A helix-borne tyrosine marks one side of this site on ribosome-binding factor A from Petrotogaceae. Nearby lie loops carrying a methionine and a leucine, with short stretches of strand between them.

Target sequence: MSEFRKKMIESEIMKLFNKSYYTLRDPELKGHMVNTNYVKLAKDKSYVDVYVSALDGDMEKIVKKLNKAQGFFRKIIAENIRMFKVPEVRFHIDQGLQASVKVHKLLDSIEYSDENKDEQDDKSDE

Starting binder, a 65-residue minibinder: SPEEAIDEAVLAHSRQWLINVVADDNGDVDKEEVYELARKQVKKHASPKALRRFDEWVEEFKKAQ

The predicted pose of the binder on its target:
């Protein structure tokens, strides 16, 4: 399988699913602002792993509910993406991506460049 | 500070969610409802200062649609 086509399918799945969380009309999903952060399609296309986060709510319950709704998400794929076989959809909690984004923001705002520059301020003895 | 880090995380997630739901919309989405949901969540989880920053960002986002 071409890596280019695999990444295109992953991007399309992510876009489609990100809109669908709002439109499901499930009270436990509608108000929690669920995002898909990334998608991994298996090389043989037998399954797709979907990594999600939310601003609040119980992530274990949210992911469990999303996994129980697999048929709905498989239908979205079948209707919008040309594939010979519709993959099994598996939802997971994304903890690592949020942590990485937070660390990158902290590094950008903390004196990362200060440690790489000369310590000229301490040579004055007043 | 911890409070500022929480504000930044809430803002980043909420902005990305608005982009995900509203960008390239084909008319299927009630945008006013979406903006209100996001604003409510920012108000709930972040400081009043972050909420003001969110409102300013949303106004710019609406212009760029």
């Amino acid at each position: 399988m071409s890596e280019f086509r695999k990444k295109m399918i992953e991007s399309e799945i992510m876009k489609l699913f990100n809109k669908s969380y709002y439109t499901l009309r499930d009270p436990e999903l509608k108000g929690h602002m669920v995002n898909t952060n990334y998608v991994k399609l298996a090389k043989d296309k037998s399954y797709v792993d979907v990594y999600v986060s939310a601003l609040d709510g119980d992530m274990e319950k949210i992911v469990k509910k999303l996994n129980k709704a697999q048929g709905f998400f498989r239908k979205i794929i079948a209707e919008n993406i040309r594939m010979f076989k519709v993959p099994e959809v598996r939802f997971h909690i994304d903890q690592g991506l949020q942590a990485s984004v937070k660390v990158h923001k902290l590094l950008d705002s903390i004196e990362y460049s200060d440690e790489n520059k000369d310590e000229q301020d301490d040579k004055s003895d007043e | 500070s911890p409070e500022e880090a929480i504000d930044e995380a809430v803002l980043a997630h909420s902005r990305q969610w608005l982009i995900n739901v509203v960008a390239d919309d084909n008319g299927d989405v009630d945008k006013e409802e979406v903006y209100e949901l996001a604003r409510k969540q920012v108000k709930k989880h972040a400081s009043p200062k972050a909420l003001r920053r969110f409102d300013e960002w949303v106004e710019e986002f609406k212009k760029a649609q």

All structures and binding outcomes described here were predicted computationally, and none was measured. The starting binder laid its first two helices and their connecting loop across the target's Tyr22, Met33, Asn35 and Leu55. Each variant was built from the incumbent, the best design so far, and compared with it. Substitutions always refer to the binder.

## Positions 13 and 38

The first variant was His13Phe/Ala38Lys. His13, in helix 1, hydrogen-bonded to target Asn35 and the Met33 backbone and lay against Ser53, Ala54 and Leu55; Ala38, in helix 2, touched target Met33. Computed binding went down sharply. Phe13 kept the packing and reached target Leu97 but made no hydrogen bonds, while Lys38 put a charge beside the methionine. Either could have been costly.

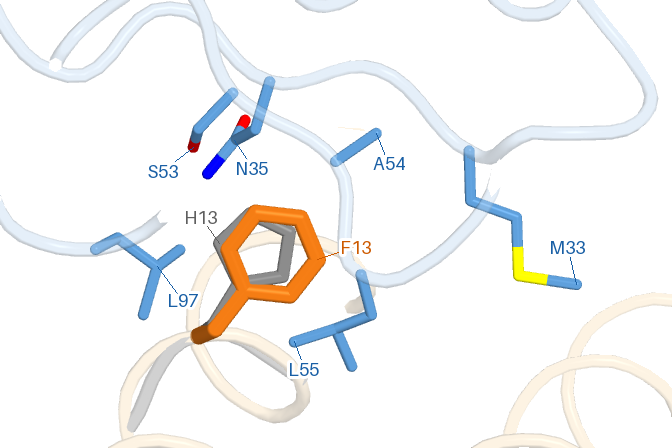
His13Phe near target Met33, Asn35 and Leu55, with the old side chain gray, the new one orange and target residues blue. Only one of the repeated predictions is pictured each time, with dashes for its possible hydrogen bonds; some don't hold up in repeat predictions, and the text doesn't count them.

## Position 45

His45Asn replaced a helix 2 histidine that rested on target Leu55 and Asp56 and hydrogen-bonded to the latter. Predicted binding was essentially unchanged, and the starting design stayed. Asn45 gave up those contacts and bonded to target Lys105, apparently an even trade.

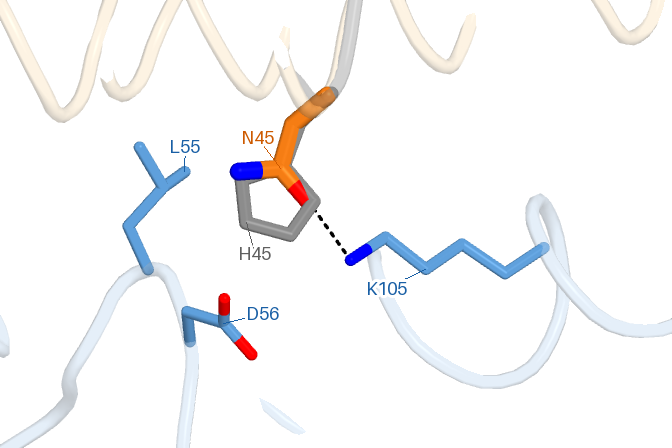
His45Asn with target Leu55, Asp56 and Lys105.

## Positions 13 and 37

His13Tyr/Leu37Ile changed the histidine beside target Asn35 and a helix 2 leucine lying on target Tyr22. This variant ranked higher and became the incumbent. Tyr13 hydrogen-bonded to the target backbone at Met33, Ser53 and Ala54 and to the Ser53 side chain, while still packing on Leu55. Ile37 kept target Tyr22 and added Lys30. A ring with a hydroxyl plausibly suits a patch offering both nonpolar surface and free backbone groups, though the two substitutions were not separated.

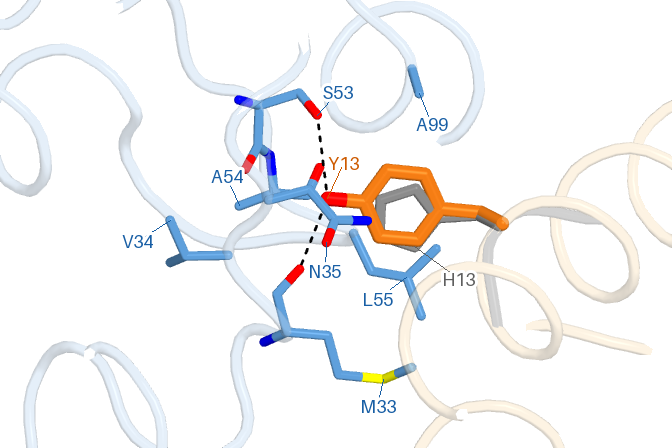
His13Tyr among target Met33, Asn35, Ser53, Ala54 and Leu55.

## Position 45 in the new background

His45Asn was now tried on the Tyr13/Ile37 binder, where the histidine touched target Leu55, Asp56 and Leu107 and bonded to Asp56. Predicted binding improved, and Asn45 was carried forward. This time the asparagine kept the Asp56 bond. Elsewhere, binder Trp17 regained target Tyr22, and the backbones of binder Val21 and Asp30 bonded to target Lys19 and Tyr22, respectively. The smaller side chain may have let this binder settle differently; the substitution's value evidently depended on its background.

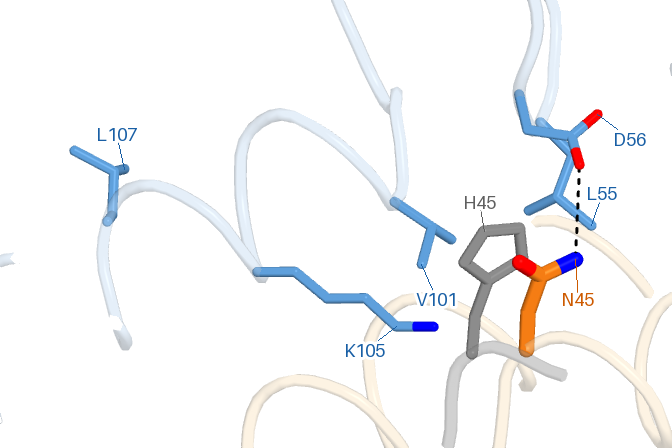
His45Asn near target Leu55, Asp56, Lys105 and Leu107.

## Positions 16 and 23

In Gln16Arg/Ala23Gly, the helix 1 glutamine had no stable target contact, and the loop alanine bonded through its backbone to target Lys19. The variant ranked far lower. Neither new residue held the target, the pose shifted, and the backbone bonds from binder Val21 and Asp30 disappeared. The local contacts did not reveal which substitution moved the binder.

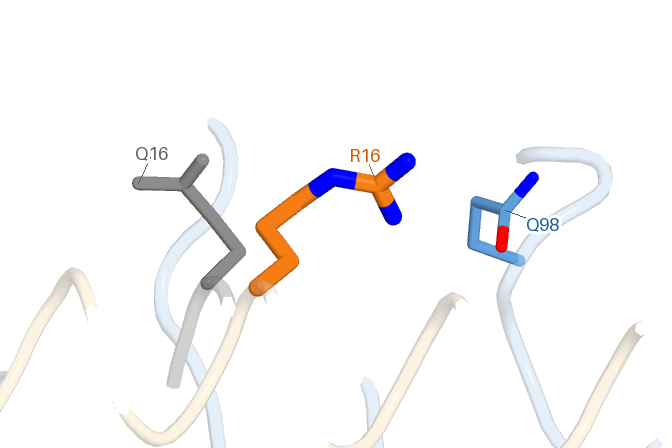
Gln16Arg with target Gln98.

## Position 22

Val22Ala trimmed a residue at the end of helix 1 that only grazed target Lys19. Computed binding fell steeply. Ala22 made no lasting contact, binder Trp17 left target Tyr22, and binder Tyr13 lost its bond to target Ala54. The valine probably supported the binder's own structure, so having little target contact did not make it expendable.

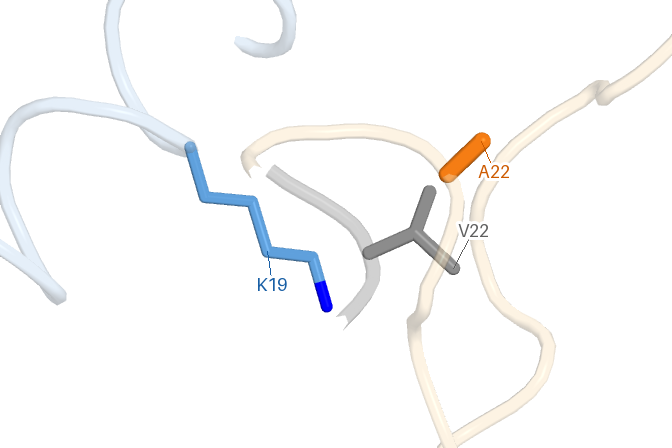
Val22Ala beside target Lys19.

## Positions 17 and 30

Trp17Arg/Asp30Leu removed a helix 1 tryptophan that packed on target Tyr22 and Met33 and bonded to the Val34 backbone, along with the loop aspartate whose backbone bonded to Tyr22. Predicted binding was greatly reduced, and no reliable pose emerged. Exchanging a broad indole for a flexible cation is the obvious suspect, but the loop change may have contributed.

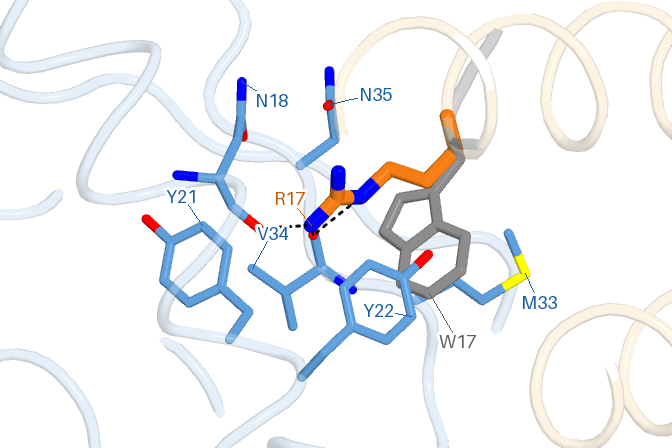
Trp17Arg near target Tyr22, Met33, Val34 and Asn35.

## Position 13

Tyr13Pro replaced the tyrosine bonded to target Met33, Ser53 and Ala54. The design ranked far below the incumbent. Pro13 merely brushed target Asn35, and binder Trp17 lost its hold on target Tyr22 and Val34. Proline offers neither ring stacking nor a hydroxyl and, lacking an amide hydrogen, probably disturbed the helix too.

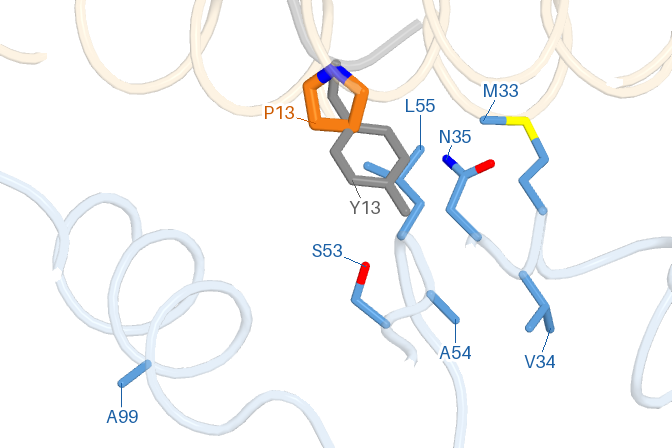
Tyr13Pro with target Met33, Asn35, Ser53, Ala54 and Leu55.

## Positions 2 and 21

Pro2Asn/Val21Pro altered both ends of helix 1. Pro2 rested on target Asp108, while Val21 packed on target Tyr22 and made a backbone bond to Lys19. Computed binding dropped a long way. Asn2 added a bond to the target Leu107 backbone and Pro21 still touched Tyr22, but the binder backbone bonds at 21, 23 and 30 were lost. A proline late in the helix may have distorted the adjoining loop.

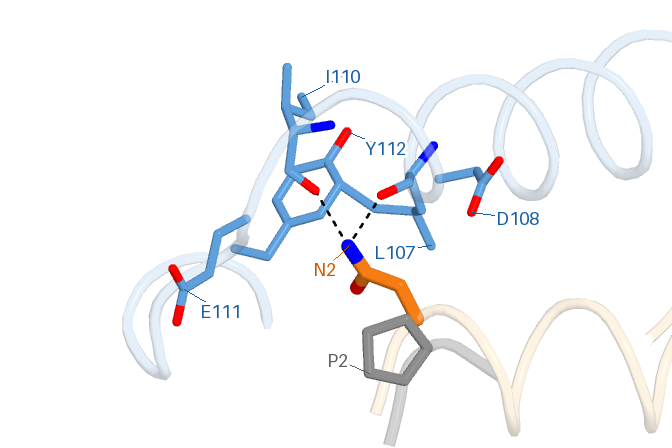
Pro2Asn near target Leu107, Asp108 and Glu111.

## Positions 9, 21, 24 and 30

Next came Ala9Met/Val21Ala/Asp24Gly/Asp30Asn. Ala9 and Asp24 lightly touched target His104 and Lys19, respectively, while Val21 and Asp30 both engaged target Tyr22. Predicted binding was much reduced. Met9 found no partner, Ala21 kept Tyr22 but lost its Lys19 bond, and Gly24 and Asn30 made only glancing contacts. The loop region seems to have loosened, with no single substitution identifiable as the cause.

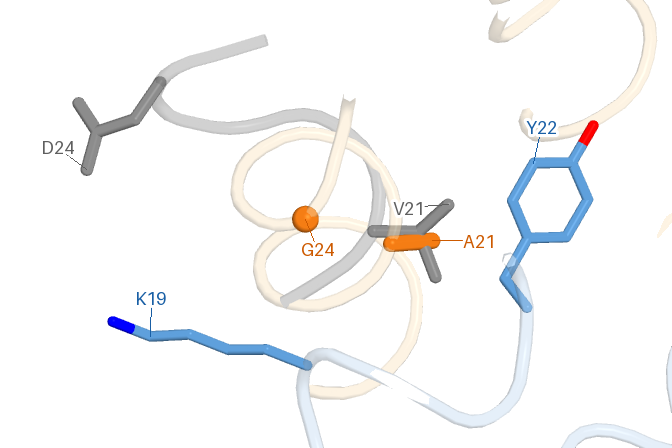
Val21Ala and Asp24Gly with target Lys19 and Tyr22.

## Position 33

Glu33Pro removed a helix 2 glutamate that lay on target Tyr22 and formed a salt bridge with Lys30. The variant ranked about level, so the incumbent stayed. Pro33 had no steady contact, and binder Val29 and Asp30 also let go of target Tyr22. These contacts were apparently dispensable, and proline is often tolerated near the start of a helix.

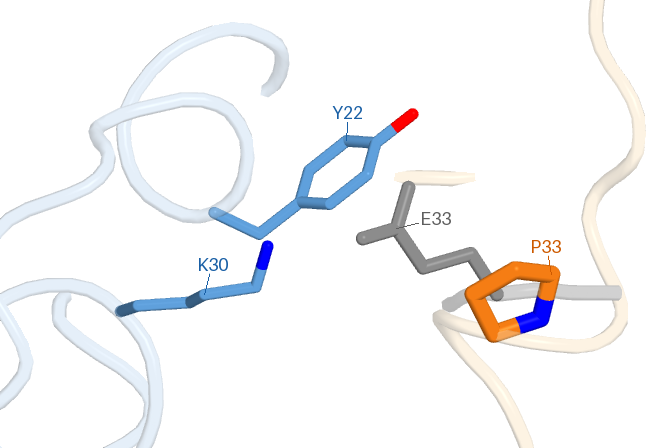
Glu33Pro beside target Tyr22 and Lys30.

## Position 2

Pro2Leu changed only the proline resting on target Asp108. Computed binding went down markedly. Leu2 scarcely reached the aspartate, and binder Val21 lost its bond to target Lys19. A greasy side chain may be ill suited to this acidic surface, but the contacts hardly explain so large a loss.

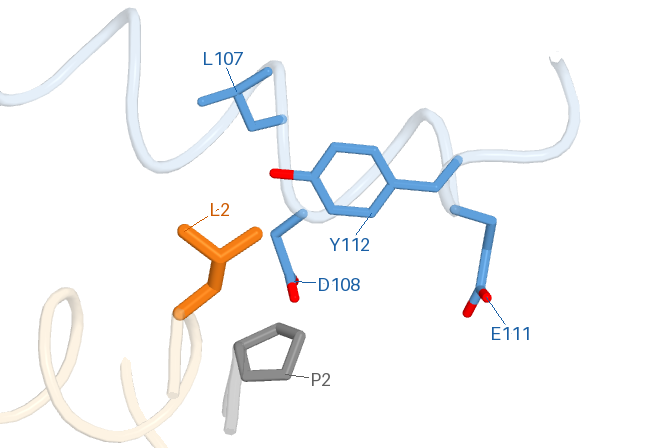
Pro2Leu near target Leu107, Asp108 and Glu111.

## Position 6

Ile6Thr made a helix 1 residue lying on target Lys105 and Asp108 smaller and more polar. Predicted binding held steady, and the substitution was not kept. Thr6 preserved both contacts and bonded to the target His104 backbone, perhaps offsetting its smaller nonpolar surface.

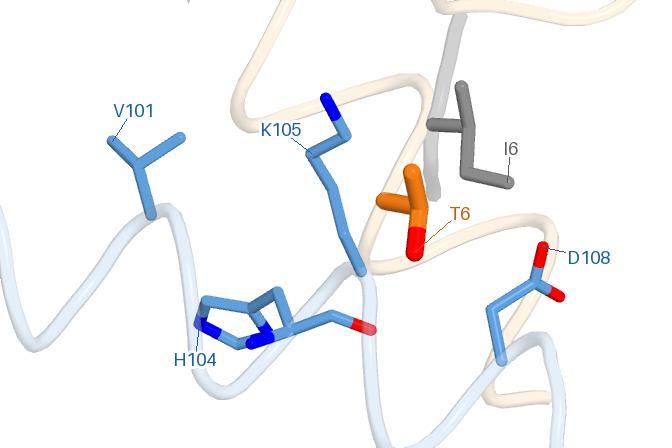
Ile6Thr with target His104, Lys105 and Asp108.

## Positions 2, 10, 21 and 41

In Pro2Ala/Val10Leu/Val21Phe/Gln41Asn, the first three old residues touched target Asp108, Leu55 (faintly) and Tyr22, respectively. Gln41, in helix 2, bonded to the target Gly31 backbone and packed on Gly31, Met33 and Leu55. The variant ranked much lower. Leu10 packed on Leu55, Phe21 stayed on Tyr22 and Asn41 kept the Gly31 bond, but Ala2 lost contact. Binder Trp17 also left target Tyr22, possibly crowded by Phe21, though the cause was not isolated.

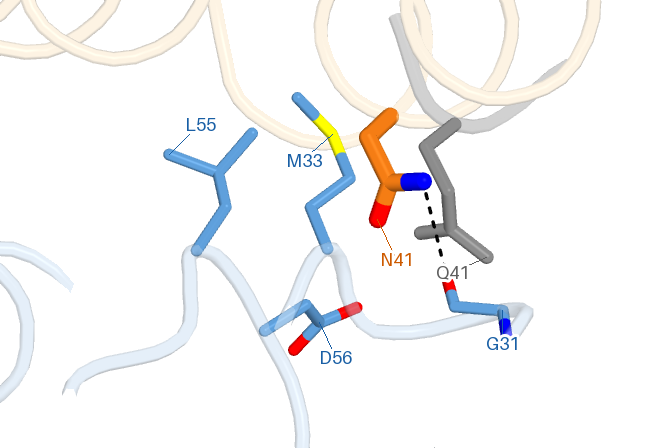
Gln41Asn near target Gly31, Met33, Leu55 and Asp56.

## Positions 2, 12, 23 and 41

Pro2Arg/Ala12Glu/Ala23Gly/Gln41Glu again changed the proline on target Asp108, the alanine bonded to target Lys19 and the glutamine on target Gly31 and Met33, plus Ala12, which had no stable contact. Computed binding went up, and all four were carried forward.

Arg2 formed salt bridges with target Asp108 and Glu111 and packed on Leu107. Glu12 and Gly23 made no steady contacts, while Glu41 lost the Gly31 bond and sat near the like charge of target Asp56. The arginine looked the best matched, but no substitution could be credited alone. Gly23 was tolerable here, hinting that Arg16 had caused the earlier drop.

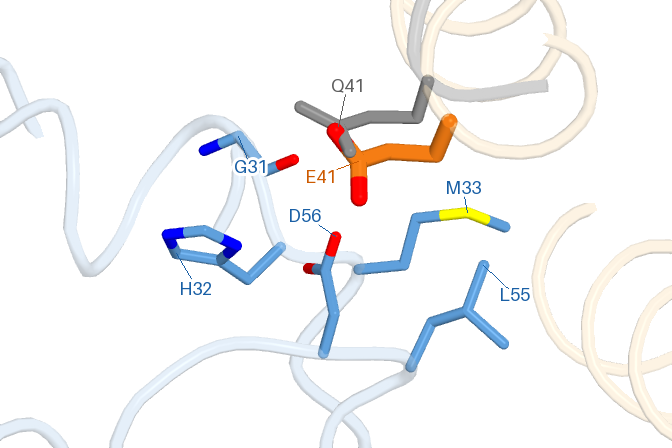
Gln41Glu with target Gly31, Met33, Leu55 and Asp56.

## Positions 6, 13, 20 and 33

Ile6Phe/Tyr13Ser/Asn20Val/Glu33Tyr spanned the interface. Ile6 lay on target His104 and Lys105, Tyr13 bonded to target Met33, Ser53 and Ala54, Asn20 bonded to target Asn35, and Glu33 paired with target Lys30. Predicted binding was severely reduced, and the binder could not be placed with confidence. Serine keeps a hydroxyl but lacks tyrosine's reach, and valine cannot replace the Asn20 side-chain bond. Both are plausible causes, though the new aromatics may have added to the loss.

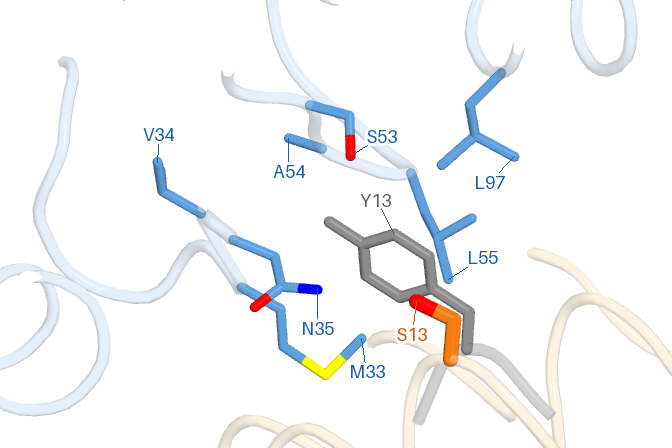
Tyr13Ser among target Met33, Asn35, Ser53, Ala54 and Leu55.

## Position 2 and its charge

Arg2Gln neutralized the residue paired with target Asp108 and Glu111. The ranking barely moved, and Arg2 stayed. Gln2 still packed on Asp108 and made a backbone bond to Glu111. The salt bridges were therefore not essential in the model, and a long polar side chain seemed sufficient.

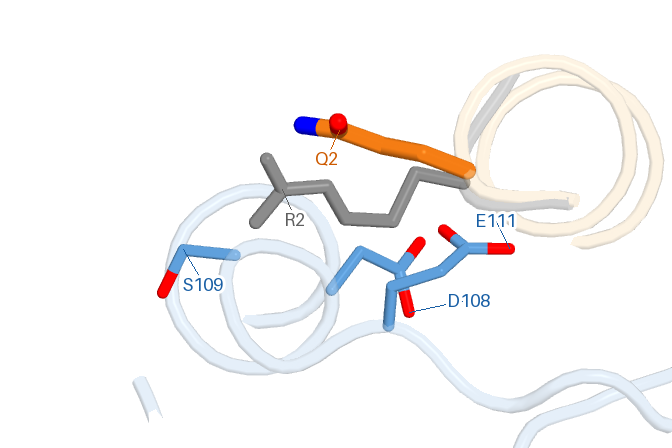
Arg2Gln with target Asp108 and Glu111.

## Positions 2, 5, 30 and 45

In Arg2Glu/Ala5Lys/Asp30Pro/Asn45Asp, the arginine had paired with target Asp108 and Glu111, Ala5 touched target His104, Asp30 bonded to target Tyr22, and Asn45 bonded to target Asp56 and Lys105. Computed binding went down. Lys5 and Pro30 still packed on their partners, and Asp45 gained a salt bridge with Lys105. However, Glu2 now faced target Asp108 and Asp45 faced target Asp56, so repulsion is a reasonable, if unisolated, explanation.

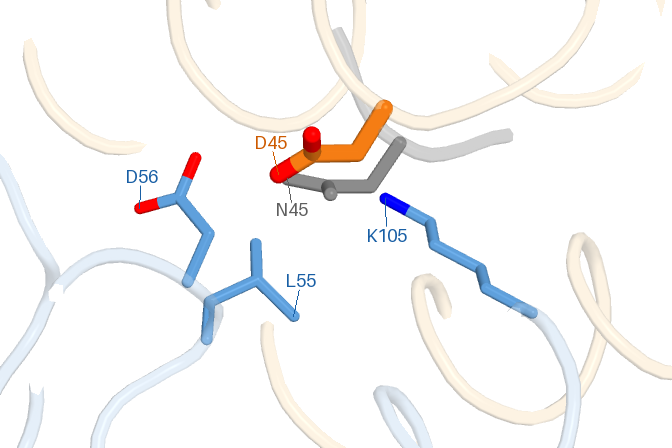
Asn45Asp near target Leu55, Asp56 and Lys105.

## What the target wants

The best design carried Pro2Arg/Ala12Glu/His13Tyr/Ala23Gly/Leu37Ile/Gln41Glu/His45Asn. It ranked far above the start, with a confidently predicted interface.

Final sequence: SREEAIDEAVLEYSRQWLINVVGDDNGDVDKEEVYEIARKEVKKNASPKALRRFDEWVEEFKKAQ

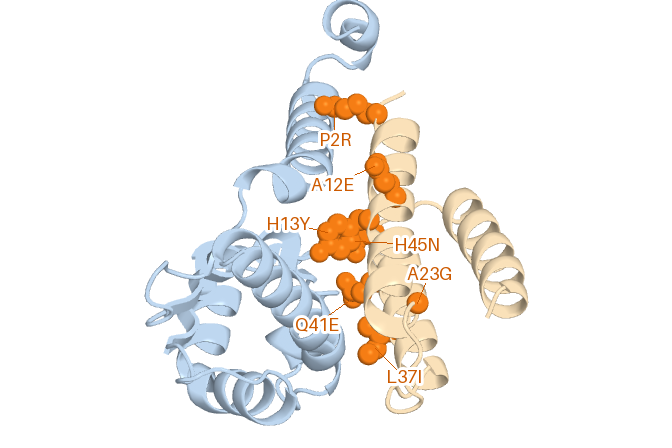
The final complex, with the target pale blue, the binder pale orange and side chains that differ from the start as orange spheres.

The predictions favor an aromatic core in binder helix 1. Position 13 suits tyrosine, which packs on target Met33 and Leu55 while bonding to the backbone at Met33, Ser53 and Ala54. Trp17 covers target Met33 and Asn35, with binder Asn20 bonding to Asn35 alongside, although those two were only ever changed in combination. Around target Tyr22, the preferred designs kept branched aliphatic residues at binder positions 21, 29, 34 and 37, and they retained binder Val22 despite its minimal contact.

At the edges, the predictions favor arginine or glutamine over glutamate at binder position 2, facing target Asp108 and Glu111, and a neutral asparagine at 45, between target Asp56 and Lys105. Binder positions 6 and 33 allowed some latitude. The changes to avoid are proline in the middle or late part of helix 1, loss of either central aromatic, alanine at 22, leucine at 2 and, more tentatively, acids at 2 and 45.